Reshaping a nanobody against the dipeptidase PepE

The surface our binder covers is made of two helical stretches and the loops beside them, where hydrophobic side chains lie among charged and polar ones. It belongs to the dipeptidase PepE from Enterobacteriaceae, and the sequence used may be only part of that protein. The binder is a nanobody of 119 residues. Every structure and binding outcome here is a computed prediction, with no measurement behind it.

Target sequence: MELLLLSNSTLPGKAWLEHALPLIANQLNGRRSAVFIPFAGVTQTWDEYTDKTAEVLAPLGINVTGIHRVADPLAAIEKAEIIIVGGGNTFQLLKESRERGLLAPMADRVKRGALYIGWSARSERAHV

Starting binder sequence: QVQLQESGGGLVQAGGSLRLSCAASGITFRSAIMAWYRQTPGKQRERIAIIFRSGQTFYVDSVKGRFTISRDDAKNTMYLQMNSLIPEDTAVYYCNLARLRDDGTLNFWGRGTQVTVSS

Predicted structure:
Amino acid sequence: MELLLLSNSTLPGKAWLEHALPLIANQLNGRRSAVFIPFAGVTQTWDEYTDKTAEVLAPLGINVTGIHRVADPLAAIEKAEIIIVGGGNTFQLLKESRERGLLAPMADRVKRGALYIGWSARSERAHV
Amino acid sequence: QVQLQESGGGLVQAGGSLRLSCAASGITFRSAIMAWYRQTPGKQRERIAIIFRSGQTFYVDSVKGRFTISRDDAKNTMYLQMNSLIPEDTAVYYCNLARLRDDGTLNFWGRGTQVTVSS
């Protein structure tokens, strides 16, 4: 099981996710295909959140697909090498993911070797 | 207008060395993340080396120990030193420059330079 849990999405003096890029690069191990779970996003559309994530990860060679955009989310999760969960509203994230039946498939895929990446919106809430 | 130009590609025998350069205009390297990618026909581009603003570098296993990425911010040029070349290194090589901003990430690509490694 490979996890990358980020205490926040932005640090002072750095662009969004900039601090995370070296950490992600160190754990990629040749993985390229990612599904992105945008459901925590409340200050931007899920499409906007997905596109912003894809743009910032492109320098690492990661191809990002938003889970809300695919016809068969369970198949997309099964094929994914990376599962990315964006931070924001945790209640909305859980509600949407549960309603779509994604929680167990994502957990199973990570247990079978997908890299899990997740972040929160604030630094003081994740001192790990 | 940002432009990236790769140079230094060509034909080289297996075991040989080659140095690729990527010169940029219209942007300052100092604020950017730089990478080398390669692509063989029928496959997706693969990031093989990356260098961050701090100077920290990462490589894929297939080139680690043989290839070295470096940058010269004063000359707005990035390099890829390629040693102990093997035929599997044959590909089109692309430089990539990413500028991270609060309102998004800008990604720029060169046109590519062919590297051919003969046995």

Residues are numbered sequentially along each chain, without an antibody numbering scheme. In the starting model, the binder's CDR2 loop lays Phe52 and Phe58 against the target helix bearing Leu21, Pro22, Ala25 and Asn26, and its Arg53 forms a salt bridge with target Glu18. In CDR3, Leu100 meets target Glu18 and Leu21, while Ala98 and Thr105 lie along the other helix, around Glu55, Val56 and Pro59. The framework residues Tyr37 and Arg47 hydrogen-bond to the target backbone at the end of that helix. Each mutation is made in the binder, and each mutant is built from and compared with the running best, initially this starting design.

Would you expect Ser54Glu to destabilise the complex? No, the complex is predicted to be more stable. Ser54, in CDR2, has no lasting contact with the target, whereas glutamate forms a salt bridge with target Lys14. A longer, negatively charged side chain can reach a positive partner that serine leaves unused. That probably outweighs the losses elsewhere: the hydrogen bond from binder Tyr37 to the backbone of target Ala58, and the contact of binder Thr105 with target Val56. This mutant becomes the running best.

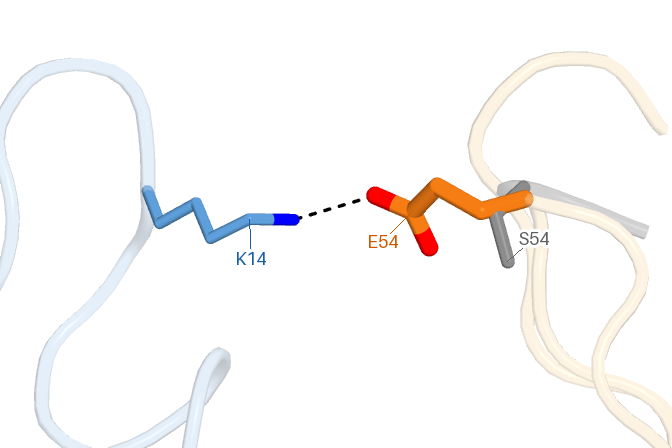
Ser54Glu beside target Lys14, with the old side chain in gray, the new one in orange and target residues in blue, as in all the close-ups. Dashes in these pictures mark polar contacts in a single prediction; the discussion ignores those that don't recur across predictions.

Could Ile33Asn give the binder a tighter hold on the target? No, the predicted hold is far looser. Ile33, in CDR1, only grazes target Leu21, yet with asparagine there the binder can no longer be placed reliably on the target. So slight a contact does not explain so large a loss. Perhaps isoleucine helps shape the binder's hydrophobic face, where a polar amide would be costly to bury. Ile33 stays.

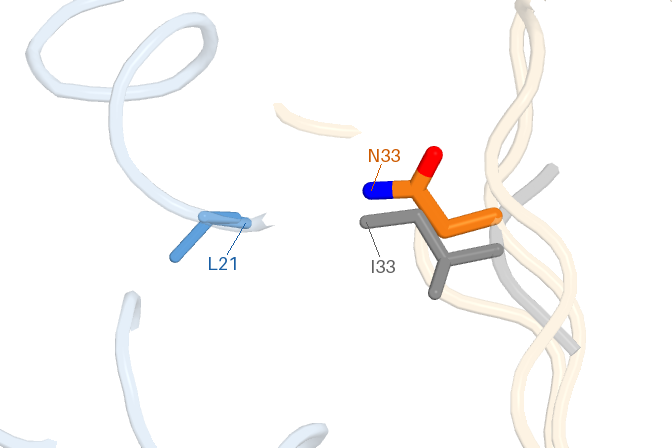
Ile33Asn shown with target Leu21.

Is a mutant carrying Ile33Leu and Gly104Arg a better binder than the running best? No, it is predicted to be a poorer one. Leucine trades the faint contact with target Leu21 for packing against Pro59. In CDR3, Arg104 merely brushes target Glu55, as glycine does, so the opposite charges yield no salt bridge. Meanwhile binder Glu54 comes close to target Glu18, a pairing of like charges that may cost something. We cannot divide the blame between the mutations, and neither is kept.

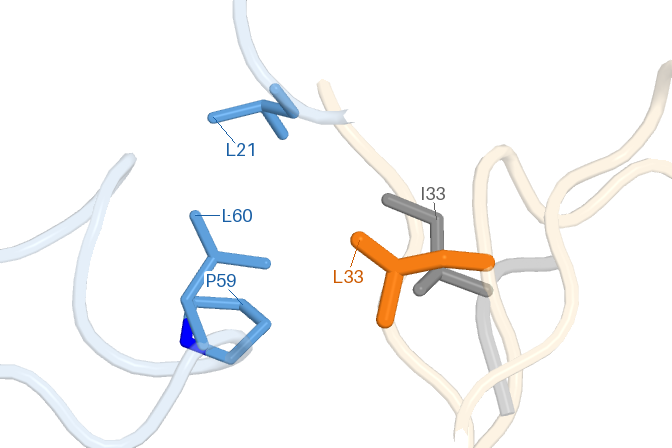
Ile33Leu shown with target Leu21, Pro59 and Leu60.

Would we regret ordering Glu54Arg together with Phe58Ile? Probably, since predicted binding gets worse. At position 54, the salt bridge with target Lys14 gives way to one positive charge sitting near another. Isoleucine at 58 touches the same target residues as phenylalanine, Pro22, Ala25 and Asn26, though it lacks the broad, flat ring, and binder Leu100 loses touch with target Leu21. The charge reversal is a natural suspect, but it is not tested alone. Both mutations are dropped.

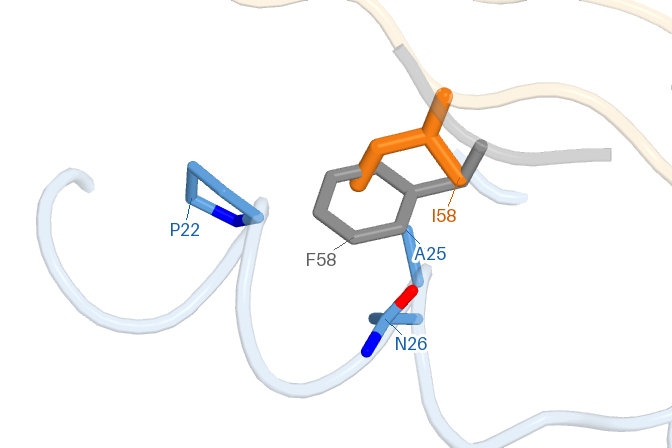
Phe58Ile shown with target Pro22, Ala25 and Asn26.

Would the binder bind better or worse after Gln56Arg? Much worse, according to the prediction. Gln56, in CDR2, lies at the fringe of target Pro22, and arginine settles against that proline more fully. But the salt bridge between binder Glu54 and target Lys14 disappears. The new positive charge may compete for Glu54 or shift the loop. A fuller contact at the mutated position can evidently come at a neighbour's expense, and the running best is unchanged.

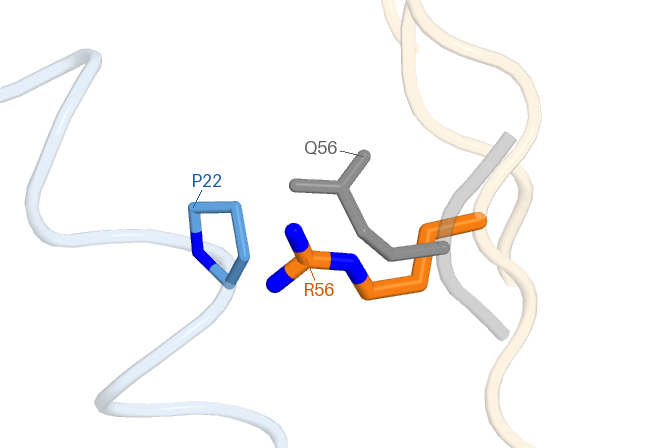
Gln56Arg shown with target Pro22.

Should we expect Phe58Tyr to destabilise the complex? Yes, the modelled complex is less stable. Both rings rest against target Pro22, Ala25 and Asn26, so the contacts do not account for the difference. Tyrosine adds a hydroxyl that gains no hydrogen bond to the target, and it may be giving up water for nothing in return. Phe58 stays.

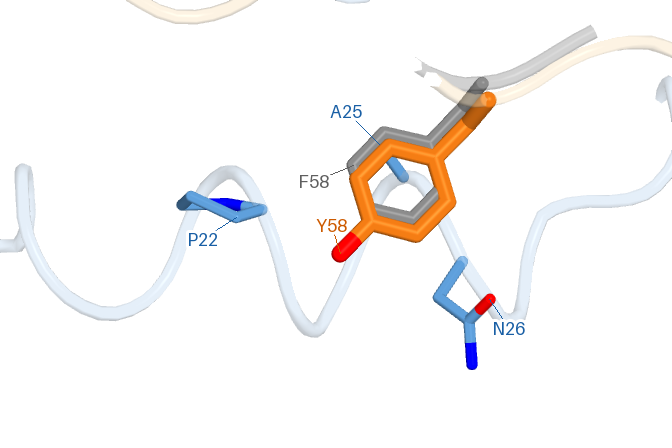
Phe58Tyr shown with target Pro22, Ala25 and Asn26.

Could Thr105Val tighten the binder's hold? No, the predicted hold stays about the same. Threonine at this CDR3 position lies against target Glu55 and hydrogen-bonds to it through the backbone. Valine preserves both interactions and adds contact with target Val56. The two side chains are nearly the same shape, and exchanging the hydroxyl for a methyl seems to matter little. The running best keeps its threonine.

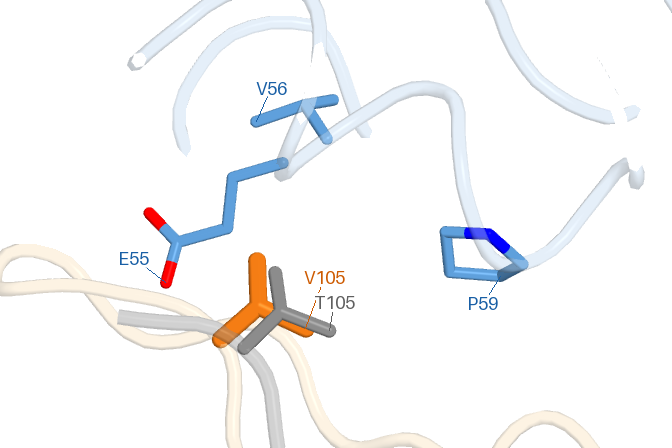
Thr105Val shown with target Glu55, Val56 and Pro59.

Does Arg101Gly make a better binder than the running best? No, a poorer one is predicted. Arginine and glycine alike make only glancing contact with target Ala15, which leaves the loss unexplained. Glycine allows a backbone much more freedom, so one possibility is a CDR3 loop that holds its binding shape less well. Arg101 stays.

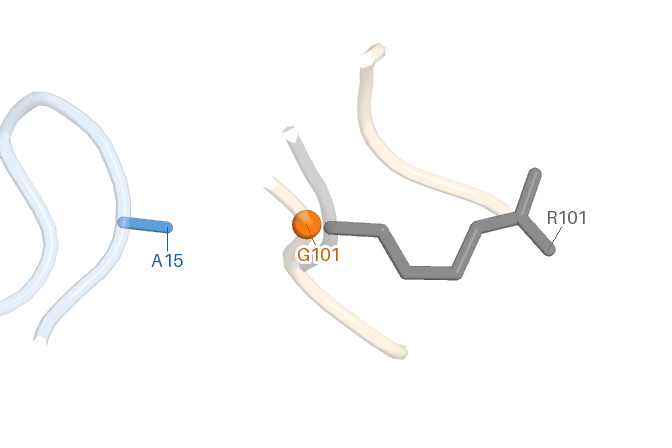
Arg101Gly shown with target Ala15.

Is Leu100Asn a mutation we would regret ordering? Very likely, as predicted binding is far worse. Leu100 nestles against target Glu18 and Leu21, and the asparagine mutant has no dependable modelled position on the target. Asparagine branches much as leucine does, but its amide needs hydrogen-bond partners. The inference is that this spot calls for a hydrophobic side chain, and we keep the leucine.

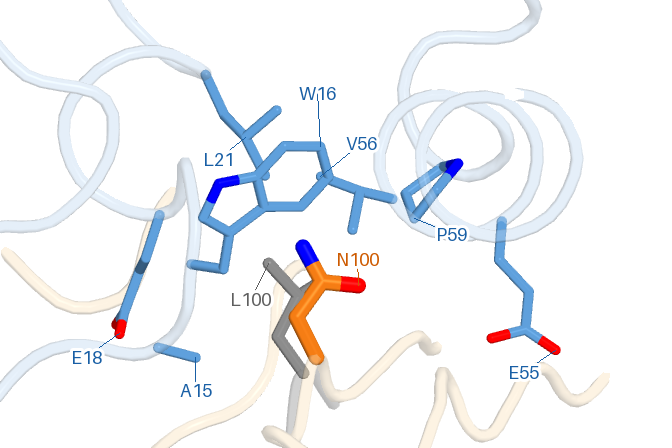
Leu100Asn shown with nearby target residues including Glu18, Leu21, Val56 and Pro59.

Will binding be better or worse after Phe29Val and Gln56Glu together? Better, the prediction says. Position 29, in CDR1, makes no consistent target contact with either side chain, and Glu56 skims target Pro22 just as glutamine does. What changes is that binder Arg53 is no longer in a like-charge encounter with target Lys14. Extra negative charge in CDR2 could ease that repulsion, which would also fit the poor showing of arginine at 56. Still, neither mutation can be credited alone. Both go into the new running best.

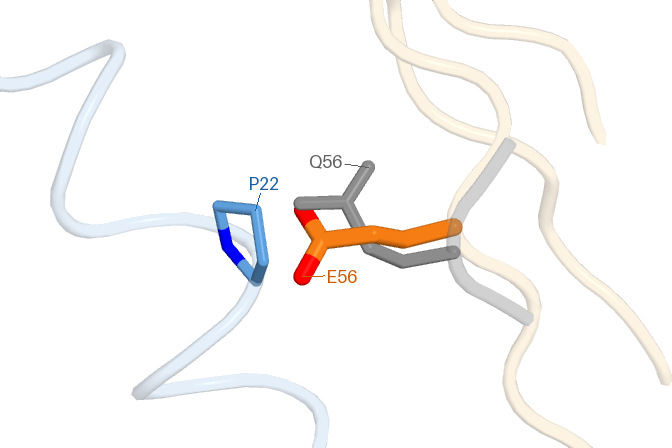
Gln56Glu shown with target Pro22.

Would you expect Thr105Leu to destabilise the complex? No, it is predicted to stabilise it. Threonine lies against target Glu55, while leucine keeps that contact and extends to Pro59, although binder Leu100 loses its contact with target Leu21. Since valine made no real difference here, hydrophobic character alone seems insufficient. The likelier advantage is leucine's longer reach to the nonpolar proline ring. This mutant is now the running best.

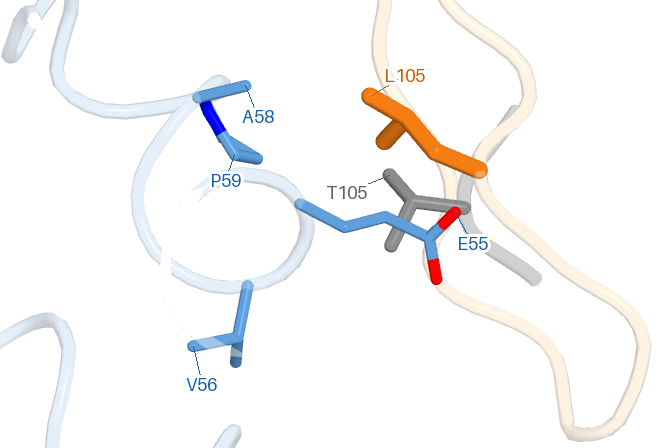
Thr105Leu shown with target Glu55, Val56, Ala58 and Pro59.

Could Glu56Gln with Leu105Thr give a tighter hold? No, the computed hold is looser. These mutations restore two starting residues. Gln56 sits more closely against target Pro22, Thr105 touches target Glu55 and hydrogen-bonds to its backbone, and binder Leu100 regains target Leu21. Yet position 105 no longer reaches target Pro59, and CDR2 gives up a negative charge. The result agrees with the earlier gain from leucine, without telling us what position 56 contributes. Glu56 and Leu105 remain.

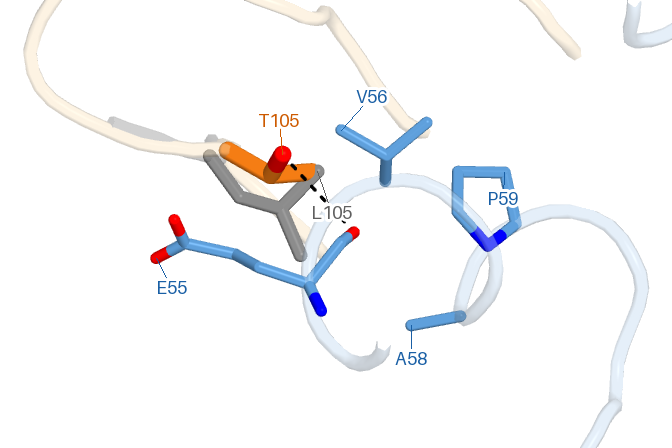
Leu105Thr shown with target Glu55, Val56, Ala58 and Pro59.

Is the Gly104Glu mutant a better binder than the running best? No, it is predicted to bind less well. Glutamate, like glycine, makes only marginal contact with target Glu55, so the contacts offer no clear cause. Repulsion between the acids is conceivable. However, the earlier mutant with arginine here also fared worse, albeit with a second mutation, so the loop may simply prefer glycine's small size and backbone freedom. Gly104 stays.

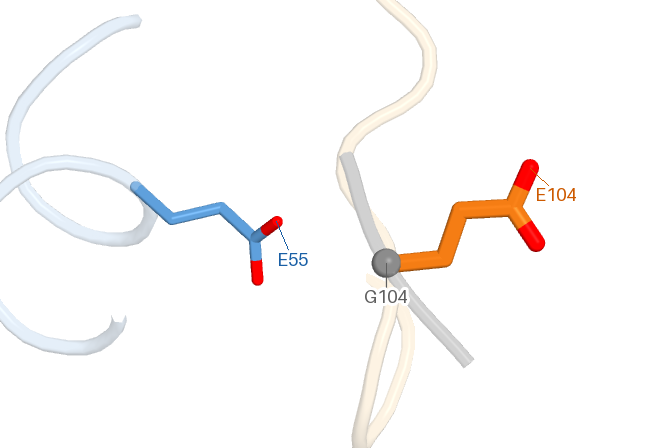
Gly104Glu shown with target Glu55.

Would we regret ordering Leu105Val? Probably, because modelled binding weakens. Valine keeps the contact with target Glu55, adds a backbone hydrogen bond to it and touches Val56, but it falls short of Pro59. Binder Ile33 also loses target Pro59, and binder Leu100 regains target Leu21 while leaving Val56 and Pro59. This mutant thus gives up much of the packing around the proline, which supports the idea that length matters at 105. Leucine is retained.

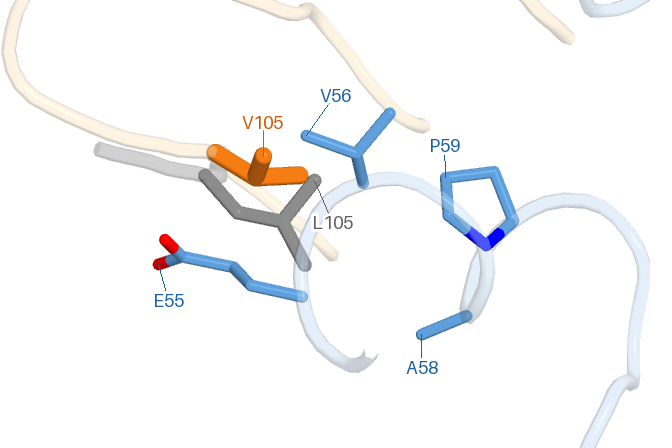
Leu105Val shown with target Glu55, Val56, Ala58 and Pro59.

Would the binder do better or worse with Ala98Phe and Leu100Asn? Far worse, by prediction. In the running best, Ala98 sits against target Pro59, and Leu100 touches target Glu18, Val56 and Pro59. With both replaced, no trustworthy arrangement of the complex emerges. A phenyl ring could crowd the space that alanine occupies, but Leu100Asn was already very damaging alone, so we learn only that phenylalanine does not rescue it. Neither mutation is kept.

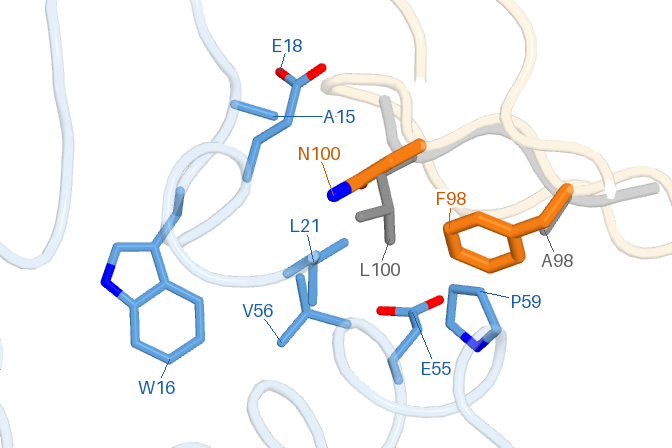
Ala98Phe and Leu100Asn shown with nearby target residues including Glu18, Leu21, Val56 and Pro59.

Would you expect Phe52Tyr to destabilise the complex? Yes, and the predicted loss is large. Phe52, in CDR2, is tucked among target Leu21, Pro22, Ala25 and Leu60, bridging the two helices. With tyrosine, where the binder sits becomes uncertain, so there are no new contacts to inspect. These nonpolar surroundings probably offer a hydroxyl neither room nor a partner. Phe52 stays.

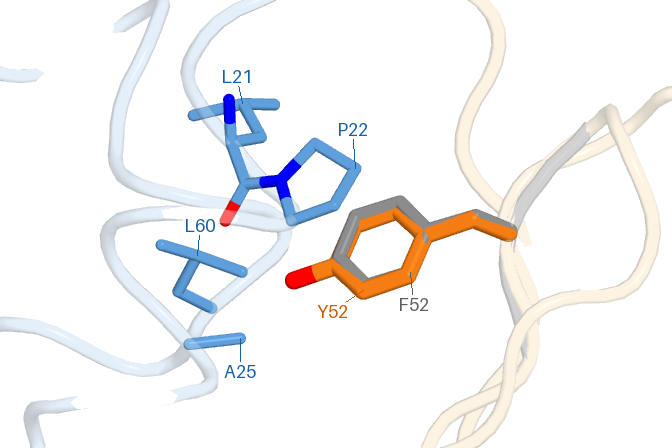
Phe52Tyr, laid onto the earlier design's pose, shown with target Leu21, Pro22, Ala25 and Leu60.

Could Ile33Val give the binder a tighter hold? No, a looser one is predicted. In the running best, Ile33 rests against target Pro59, and valine does too, so no lost partner explains the result. Being one carbon smaller, valine may fill the space less completely. Together with the asparagine and leucine mutants, this suggests that both hydrophobicity and shape count here, though leucine was never tried alone. Ile33 stays.

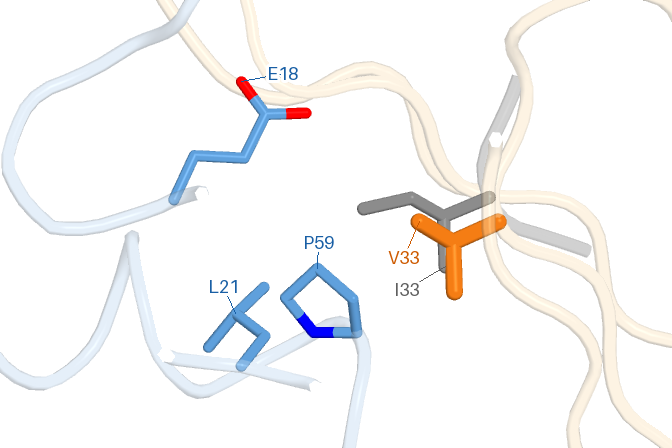
Ile33Val shown with target Glu18, Leu21 and Pro59.

The best design overall carries Phe29Val, Ser54Glu, Gln56Glu and Thr105Leu. It is predicted to bind far better than the starting design, and its interface is modelled with confidence.

Final binder sequence: QVQLQESGGGLVQAGGSLRLSCAASGITVRSAIMAWYRQTPGKQRERIAIIFREGETFYVDSVKGRFTISRDDAKNTMYLQMNSLIPEDTAVYYCNLARLRDDGLLNFWGRGTQVTVSS

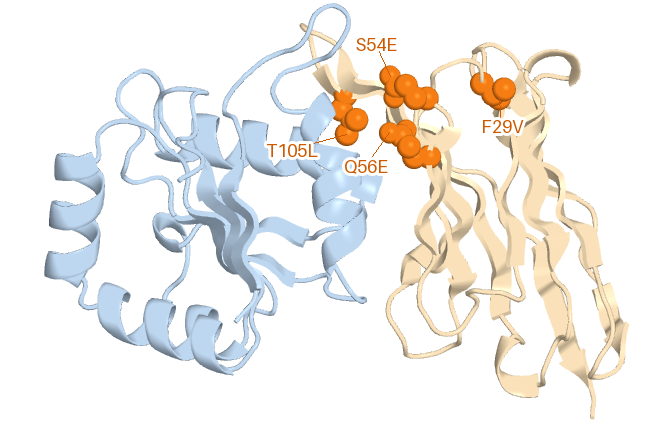
The whole final complex, with the target in pale blue, the binder in pale orange and the side chains that differ from the start as orange spheres.

So what does this target want from a binder? The predictions favor close hydrophobic packing across its two helices. On one side, binder Phe52 covers target Leu21, Pro22 and Ala25 and reaches over to Leu60, while binder Phe58 covers Pro22, Ala25 and Asn26. On the other, the binder's Ile33, Ala98, Leu100 and Leu105 gather around target Pro59, with leucine preferred to the shorter threonine or valine at 105. Binder Tyr37 and Arg47 add hydrogen bonds to the target backbone at Gly61 and Leu60, though neither was varied.

At the rim, the predictions favor an acid at binder position 54 to pair with target Lys14, next to binder Arg53, which hydrogen-bonds to the backbone of target Gly13. Glu56 is favored in company with Val29, their separate effects unresolved. In the binder, the predictions argue against arginine at 56 and probably at 54, tyrosine at 52 or 58, asparagine at 33 or 100, and shrinking Ile33 to valine. They also favor leaving Arg101 and Gly104 in place, however little those residues touch the target.